Designing a nanobody against RuvC

A phenylalanine sits between two glycines in a loop of RuvC, the bacterial endonuclease that cuts Holliday junctions. That loop and the helices around it are the setting for this nanobody design. Every structure and outcome here comes from a computer model, so the effects are plausible predictions that no experiment has checked.

The target sequence is: MIILGIDPGSRTTGYGLVSVQGKNIEHVDNGSISPSHTSLPQRLQYIYDALTKLIQEYRPDVMALEEIFVAHNVRSAMVLGHARGVAMLCAVNARLILEEYSAREVKQAVVGFGTASKLQIQQMTKSLLKLPEIAAVDAADALAVALCHGQSQHLKERIKKAGGA

The starting nanobody is: QVQLQESGGGLVQPGGSLRLSCAASGSISEPNRMGWYRQAPGKQREPVAISGVDGLSLYAEPVKGRFTISRDNAQNKVYLQMNSLKPEDTAVYYCWLYVFFDFMHSWGQGTQVTVSS

A model of the two together, with the target as the first chain:
Amino acid sequence: MIILGIDPGSRTTGYGLVSVQGKNIEHVDNGSISPSHTSLPQRLQYIYDALTKLIQEYRPDVMALEEIFVAHNVRSAMVLGHARGVAMLCAVNARLILEEYSAREVKQAVVGFGTASKLQIQQMTKSLLKLPEIAAVDAADALAVALCHGQSQHLKERIKKAGGA
Amino acid sequence: QVQLQESGGGLVQPGGSLRLSCAASGSISEPNRMGWYRQAPGKQREPVAISGVDGLSLYAEPVKGRFTISRDNAQNKVYLQMNSLKPEDTAVYYCWLYVFFDFMHSWGQGTQVTVSS
Repeated sequence: MIILGIDPGSRTTGYGLVSVQGKNIEHVDNGSISPSHTSLPQRLQYIYDALTKLIQEYRPDVMALEEIFVAHNVRSAMVLGHARGVAMLCAVNARLILEEYSAREVKQAVVGFGTASKLQIQQMTKSLLKLPEIAAVDAADALAVALCHGQSQHLKERIKKAGGA
Repeated sequence: QVQLQESGGGLVQPGGSLRLSCAASGSISEPNRMGWYRQAPGKQREPVAISGVDGLSLYAEPVKGRFTISRDNAQNKVYLQMNSLKPEDTAVYYCWLYVFFDFMHSWGQGTQVTVSS
């Protein structure tokens, strides 16, 4: 199973690709999409085209996203929502399974507790994927979401086999 | 099911040192993490130090530079060297194991560390 994790942003969108087979986790790729356009609609088009190309190249089975939390900063959440919406559209157009996880769930899966710092997530992501160096922050966040899905899917498969369902 | 057994707690004066040790029984699947949490009276259990199989070490900010975590993968043991101890370090210290694909935390019974004049 190939999982595409996405860390959406109109200025920089991070992506991470992992392969999970049973208890075997492998890094596939990671990077950033950083459009230089000044207008938001043009940046969103660039992100769409880049993600579509990425999906065509790697043929992932799932796109994993972090859930949006809206608090006092509704304007910032709306701007983030634009890039996230583009990623979702790419997944639907490519007929990918789309899964969402809370920030707490991602931190819990990767580090082992829900209040982990960004640096702790980055370091544990490197460790889990046996990478020789720490991934960039945006890419590390995207890989972390993909790992969270990999754990969740593995748990579902274990329950299905144990329960005979 | 993995069983965790701590040792090395006790009473120590401020500025002193203690070394905690924890042994895990049985076979532990990769990937995993071992480490230490602590719980002071009236507070929630909090992470102190975490070690991965690859030698990665993570520390809570209040203990950085004073505590050192180490791990013996061959014996499935984790150690916490605690130096320059402060009264604020007084807590029950729990050995902790997280096995990624088992989606499970395992906890030791805890060992008391008391830092007092």

Residues are numbered sequentially along each chain, with no antibody numbering scheme. Mutations are always in the nanobody, and each trial is compared with the incumbent, the best design so far.

What happens with P to F at position 31 in CDR1 and F to E at position 101 in CDR3? The starting design has no reliable placement on the target, so neither old residue has known partners. Predicted binding is weaker. Moving an aromatic ring between loops and adding a charge leaves the placement uncertain.

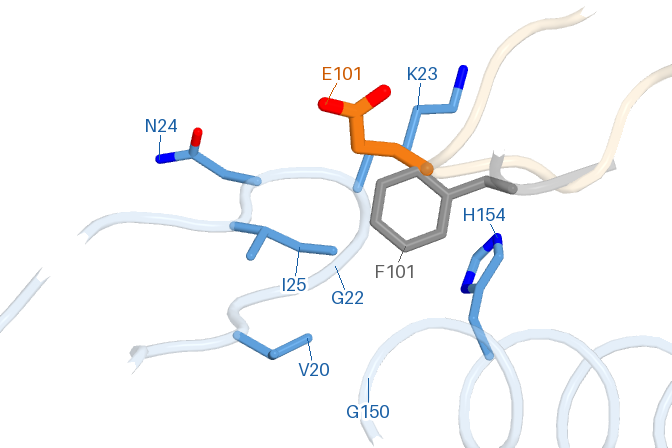
F to E at position 101 is shown with the target's K23, I25 and H154, with the old side chain gray, the new one orange and target residues blue. Throughout, dashed lines are the polar contacts of just the one model drawn; the text counts only contacts that most of the models share.

How do larger aromatics fare in CDR3, with F to W at position 100 and H to Y at position 105? The pair is predicted to be deleterious. The model still cannot dock the nanobody convincingly, so no contact explains the loss.

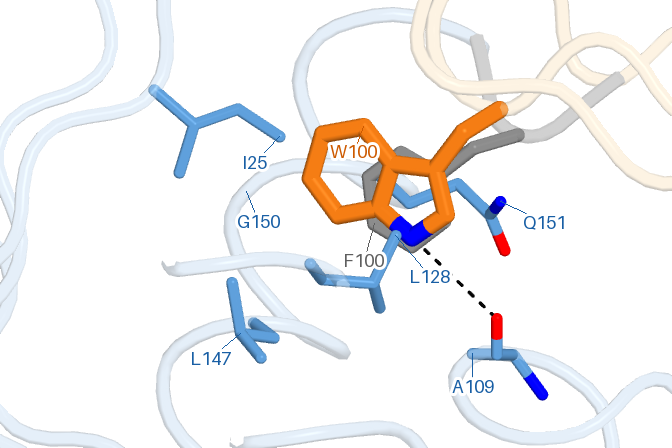
F to W at position 100 is shown with the target's A109, L128 and Q151.

What about D to S at position 54 in CDR2, together with F to I at position 100? Removing a charge and a ring is predicted to diminish binding, again without a trustworthy pose.

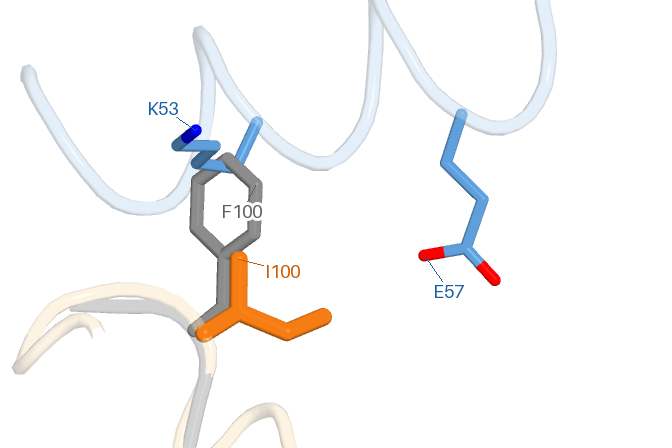
F to I at position 100 is shown with the target's K53 and E57, the old binder overlaid on the new pose.

Suppose F to I at position 100 comes instead with S to W at position 29, a bulky addition to CDR1. What then? Predicted binding is weaker, and the nanobody remains unplaced.

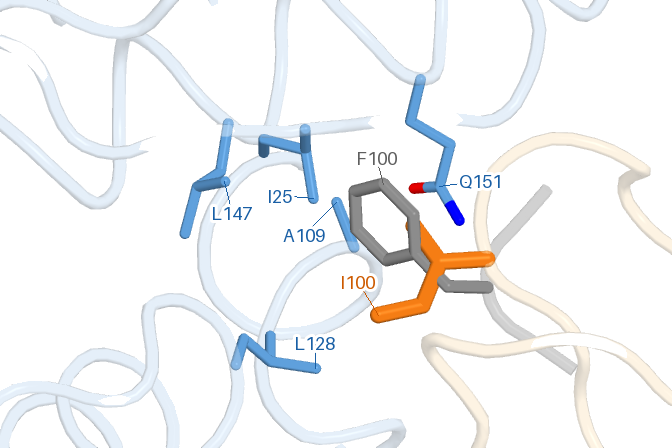
F to I at position 100 is shown with the target's I25, L128 and L147.

What follows from E to Y at position 30, trading a CDR1 acid for a ring, plus F to W at position 100? The combination is predicted to be deleterious, and no dependable interface emerges.

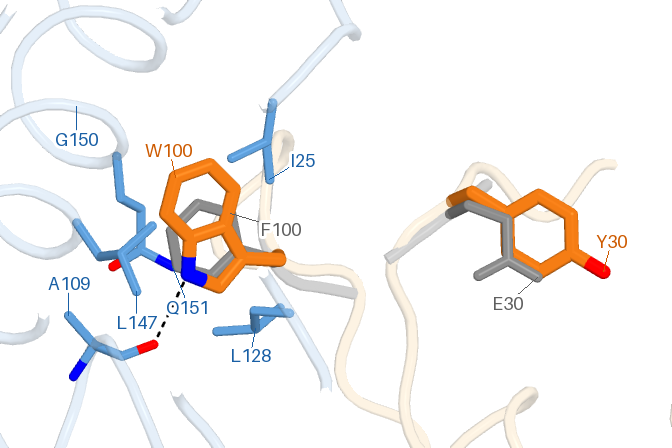
E to Y at position 30 and F to W at position 100 are shown with the target's A109, L128 and Q151.

How does the design respond to more polar side chains, L to N at position 58 in CDR2 and F to Y at position 100? Predicted binding weakens, with the pose still unresolved.

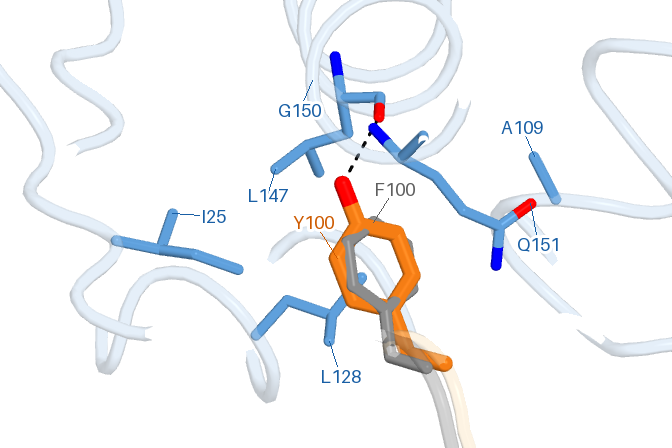
F to Y at position 100 is shown with the target's I25, L147 and Q151.

What if CDR3 exchanges rings for flexibility, through F to M at position 100 and F to G at position 101? This is predicted to diminish binding. Paired mutations in such uncertain poses say little about either position, and the starting design remains the incumbent.

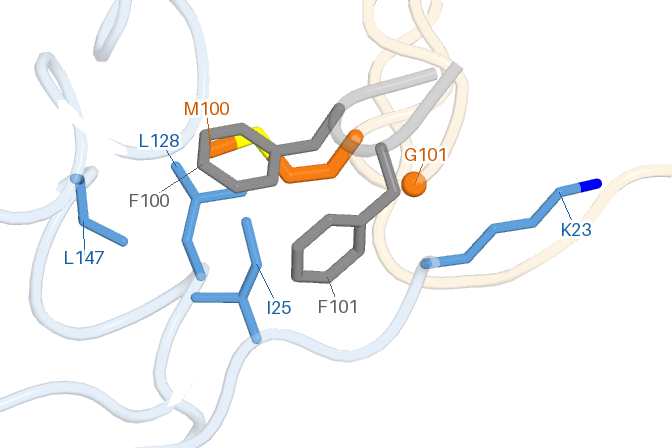
F to M at position 100 and F to G at position 101 are shown with the target's K23, I25 and L128, the old binder overlaid on the new pose.

What does R to I at position 33 do, replacing a long, charged CDR1 residue that has no established partners? The modelled interface improves, and this design becomes the incumbent. The nanobody now has a credible pose, with I33 against the target's V111 and M124. That hydrophobic patch probably suits a compact, branched side chain better than an arginine, whose charge is costly to bury.

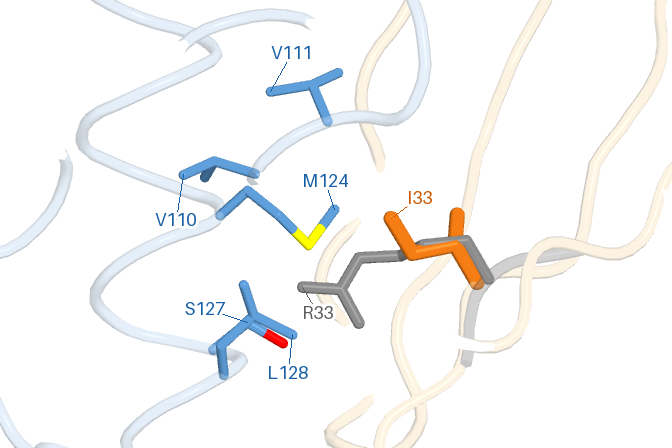
R to I at position 33 is shown with the target's V111, M124 and L128.

What comes of L to S at position 56, where the CDR2 leucine rests on the target's Q123, M124 and S127? The mutation is predicted to be neutral and is not kept. Serine only grazes the target's K126 and S127, while the nanobody's H105 gains a hydrogen bond to the backbone of the target's G112. Either that bond compensates or the leucine contributes little.

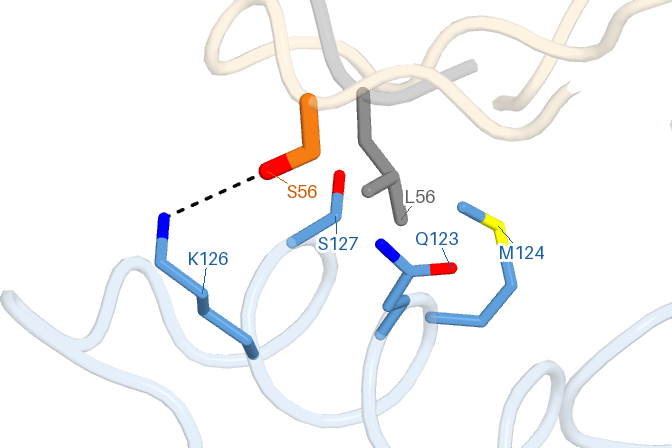
L to S at position 56 is shown with the target's Q123, M124, K126 and S127.

What about G to A at position 52 with F to W at position 101? The CDR2 glycine skims the target's M124 and S127, while F101 lies against V20, K23, I25 and H154 and its backbone bonds to R158. Predicted binding is stronger, and both mutations join the incumbent. A52 settles onto M124. W101 keeps the old contacts, reaches G150 and Q151, and donates a hydrogen bond to the K23 backbone, which a phenylalanine ring cannot do. Either mutation could account for the gain, which comes despite the loss of some packing by the nanobody's I50 and L56 and of its E30 salt bridge to the target's K130.

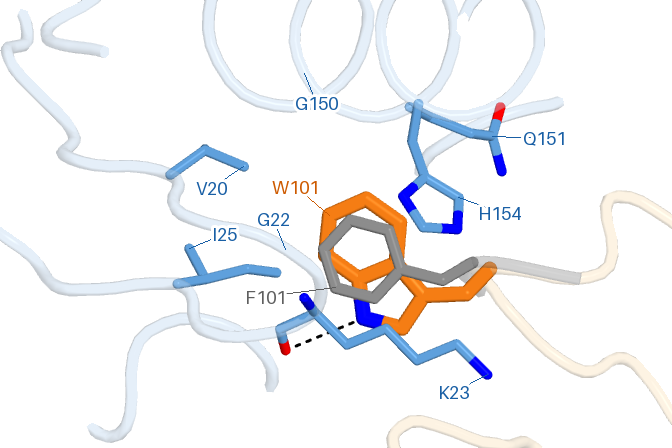
F to W at position 101 is shown with the target's V20, K23, I25 and H154.

On this background, what is the effect of S to G at position 29 and F to W at position 100? S29 brushes the target's K23, and F100 sits among I25, A109, L128 and Q151, with a backbone hydrogen bond to Q151. Predicted binding is about the same, so the incumbent stays. W100 adds a hydrogen bond to the A109 backbone and trades I25 for L147, while G29 has no lasting contact and W101 leaves the target's G150. Gains and losses may cancel.

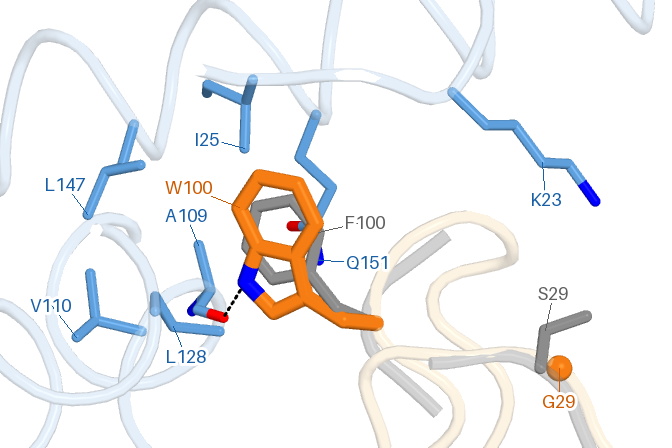
S to G at position 29 and F to W at position 100 are shown with the target's K23, A109 and L147.

How do I to P at position 33 and L to Y at position 58 fare? I33 covers the target's V111 and M124, and L58 leans on Q120 and Q123. The modelled interface deteriorates. Proline keeps the same partners, but tyrosine moves to the target's F113, and CDR2 rearranges: A52 and L56 lose M124, and D54 loses its packing on S127. New contacts elsewhere apparently fail to compensate, though either mutation could be responsible.

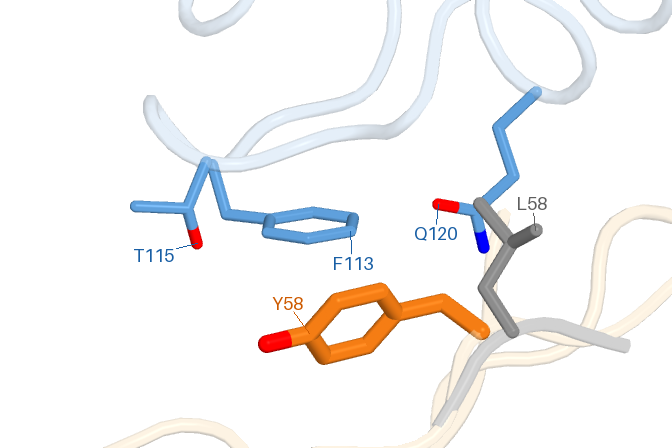
L to Y at position 58 is shown with the target's F113, T115 and Q120, the old binder overlaid on the new pose.

What does Y to F at position 98 do? This CDR3 tyrosine lies on the target's A109 and G112, and hydrogen bonds to Q151 and to the backbone of Q108 and A109. Removing its hydroxyl is predicted to be deleterious. The ring keeps its packing but the hydrogen bonds vanish, suggesting that this spot needs a polar tip.

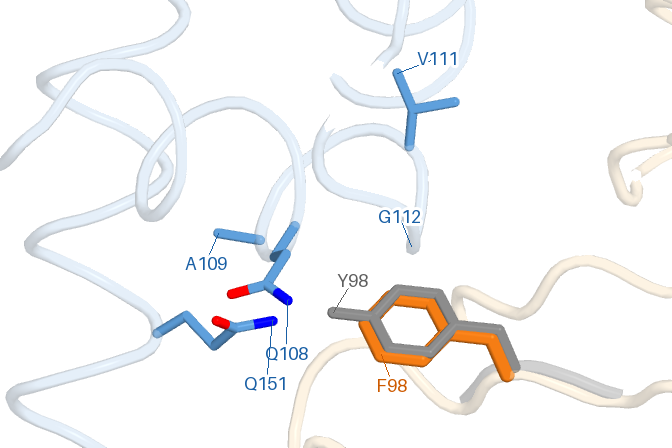
Y to F at position 98 is shown with the target's Q108, A109, G112 and Q151.

What happens with W to F at position 101 and D to E at position 102? W101 spans the target's surface from V20, K23 and I25 to G150, Q151 and H154, and D102 forms a salt bridge with R158. Predicted binding is weaker. E102 reaches both K23 and R158, but F101 gives up G150, Q151 and the hydrogen bonds to K23 and R158. The smaller ring is the likelier cause, though this pair cannot prove it.

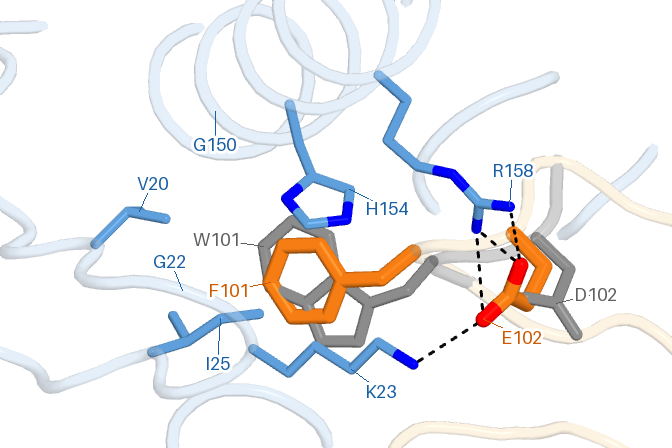
W to F at position 101 and D to E at position 102 are shown with the target's K23, H154 and R158.

And F to W at position 100 with M to S at position 104? F100 still occupies its pocket by the target's A109 and L128, while M104 has no persistent partner. The pair is predicted to boost binding and enters the incumbent. W100 again bonds to the A109 backbone and meets L147, Y98 gains the target's V111, and W101 loses G150. S104 stays clear of the target. Since W100 was neutral alongside G29, its companion seems to matter: serine may help by removing an unused hydrophobic side chain, or G29 may have masked a benefit.

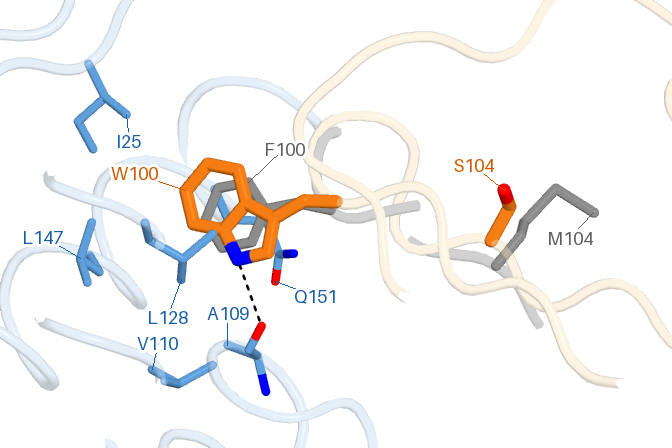
F to W at position 100 and M to S at position 104 are shown with the target's A109, L128, L147 and Q151.

What results from D to E at position 102 with H to Q at position 105? D102 pairs with the target's R158, and H105 lies against G112. The modelled interface deteriorates. E102 adds a salt bridge to K23, but Q105 only skims Q108 and G112. A flat ring may fit against the exposed glycine backbone better than a flexible amide does.

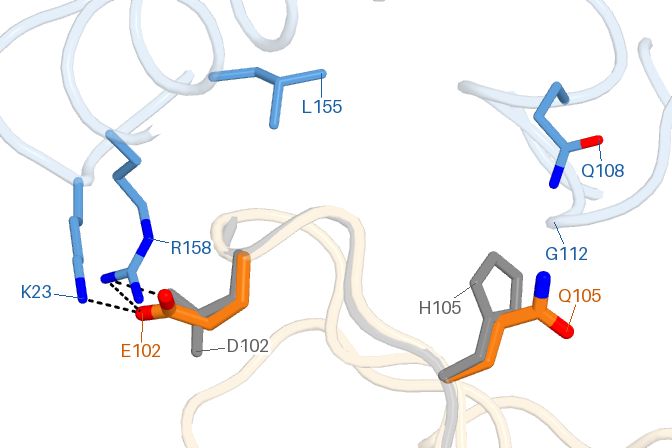
D to E at position 102 and H to Q at position 105 are shown with the target's K23, G112 and R158.

What does D to E at position 102 do alone, lengthening the acid that pairs with the target's R158? It is predicted to be neutral and is not adopted. The extra salt bridge to K23 brings no net gain, perhaps because water competes for surface charges. This points to Q105, and less directly to F101, as the costs in the earlier pairs.

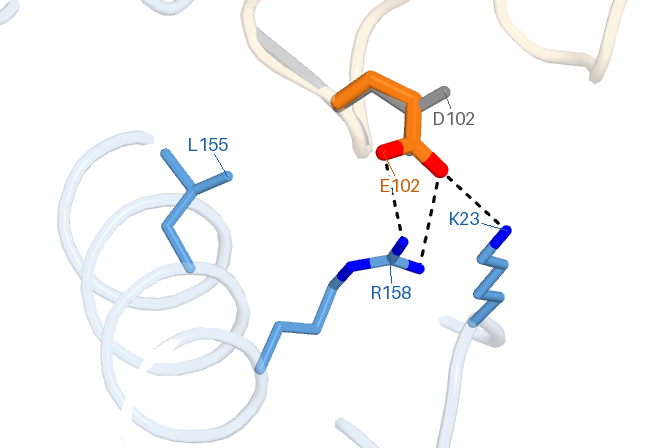
D to E at position 102 is shown with the target's K23, L155 and R158.

What about W to L at position 101? In the incumbent, the tryptophan contacts the target's K23, N24, I25 and H154 and bonds to the K23 backbone. Predicted binding is far weaker. Leucine retains only packing on K23 and H154, so hydrophobicity alone seems insufficient without the broad ring and its hydrogen bond donor.

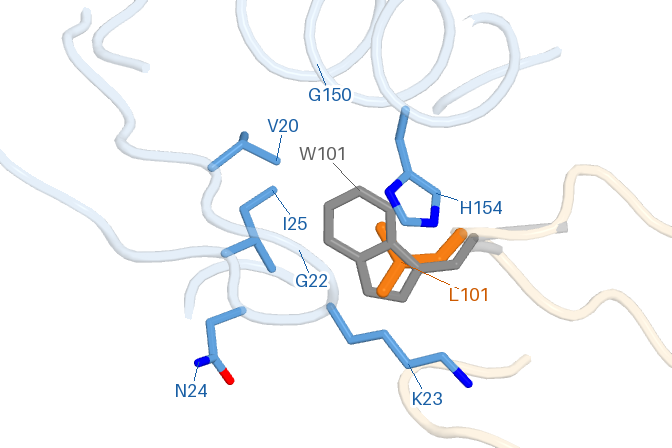
W to L at position 101 is shown with the target's K23, N24, I25 and H154.

The best design overall carries I33, A52, W100, W101 and S104. Its predicted binding is far stronger than the starting design's, although the model is only moderately confident of the interface.

Its sequence is: QVQLQESGGGLVQPGGSLRLSCAASGSISEPNIMGWYRQAPGKQREPVAISAVDGLSLYAEPVKGRFTISRDNAQNKVYLQMNSLKPEDTAVYYCWLYVWWDFSHSWGQGTQVTVSS

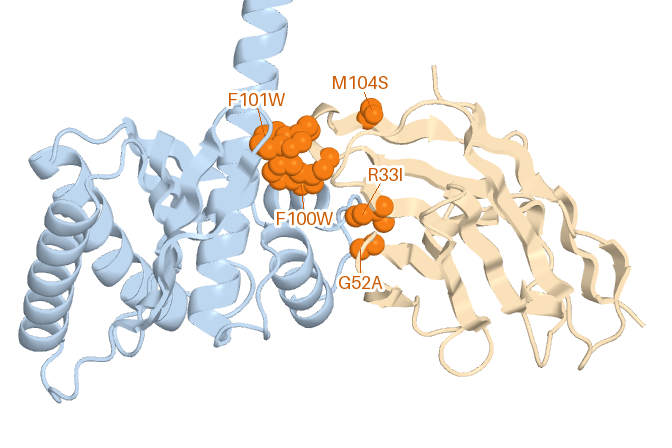
The final complex is shown with the target pale blue, the nanobody pale orange and the side chains that differ from the start as orange spheres.

The predictions favor a binder that covers the target's V111 and M124 with compact hydrophobic residues, namely isoleucine at position 33, with alanine at 52 alongside. In CDR3 they favor rings that also form hydrogen bonds: tyrosine at 98 for the target's Q108, A109 and Q151, tryptophan at 101 for K23, I25 and H154, and, less certainly, tryptophan at 100 with serine at 104. Histidine at 105 suits the target's G112, either acid at 102 serves R158, and position 56 tolerates serine. The nanobody's P47 and I50 meet the target's F113, though neither is varied here. The predictions argue against arginine at 33, phenylalanine at 98, smaller side chains at 101, glutamine at 105, and proline at 33 combined with tyrosine at 58.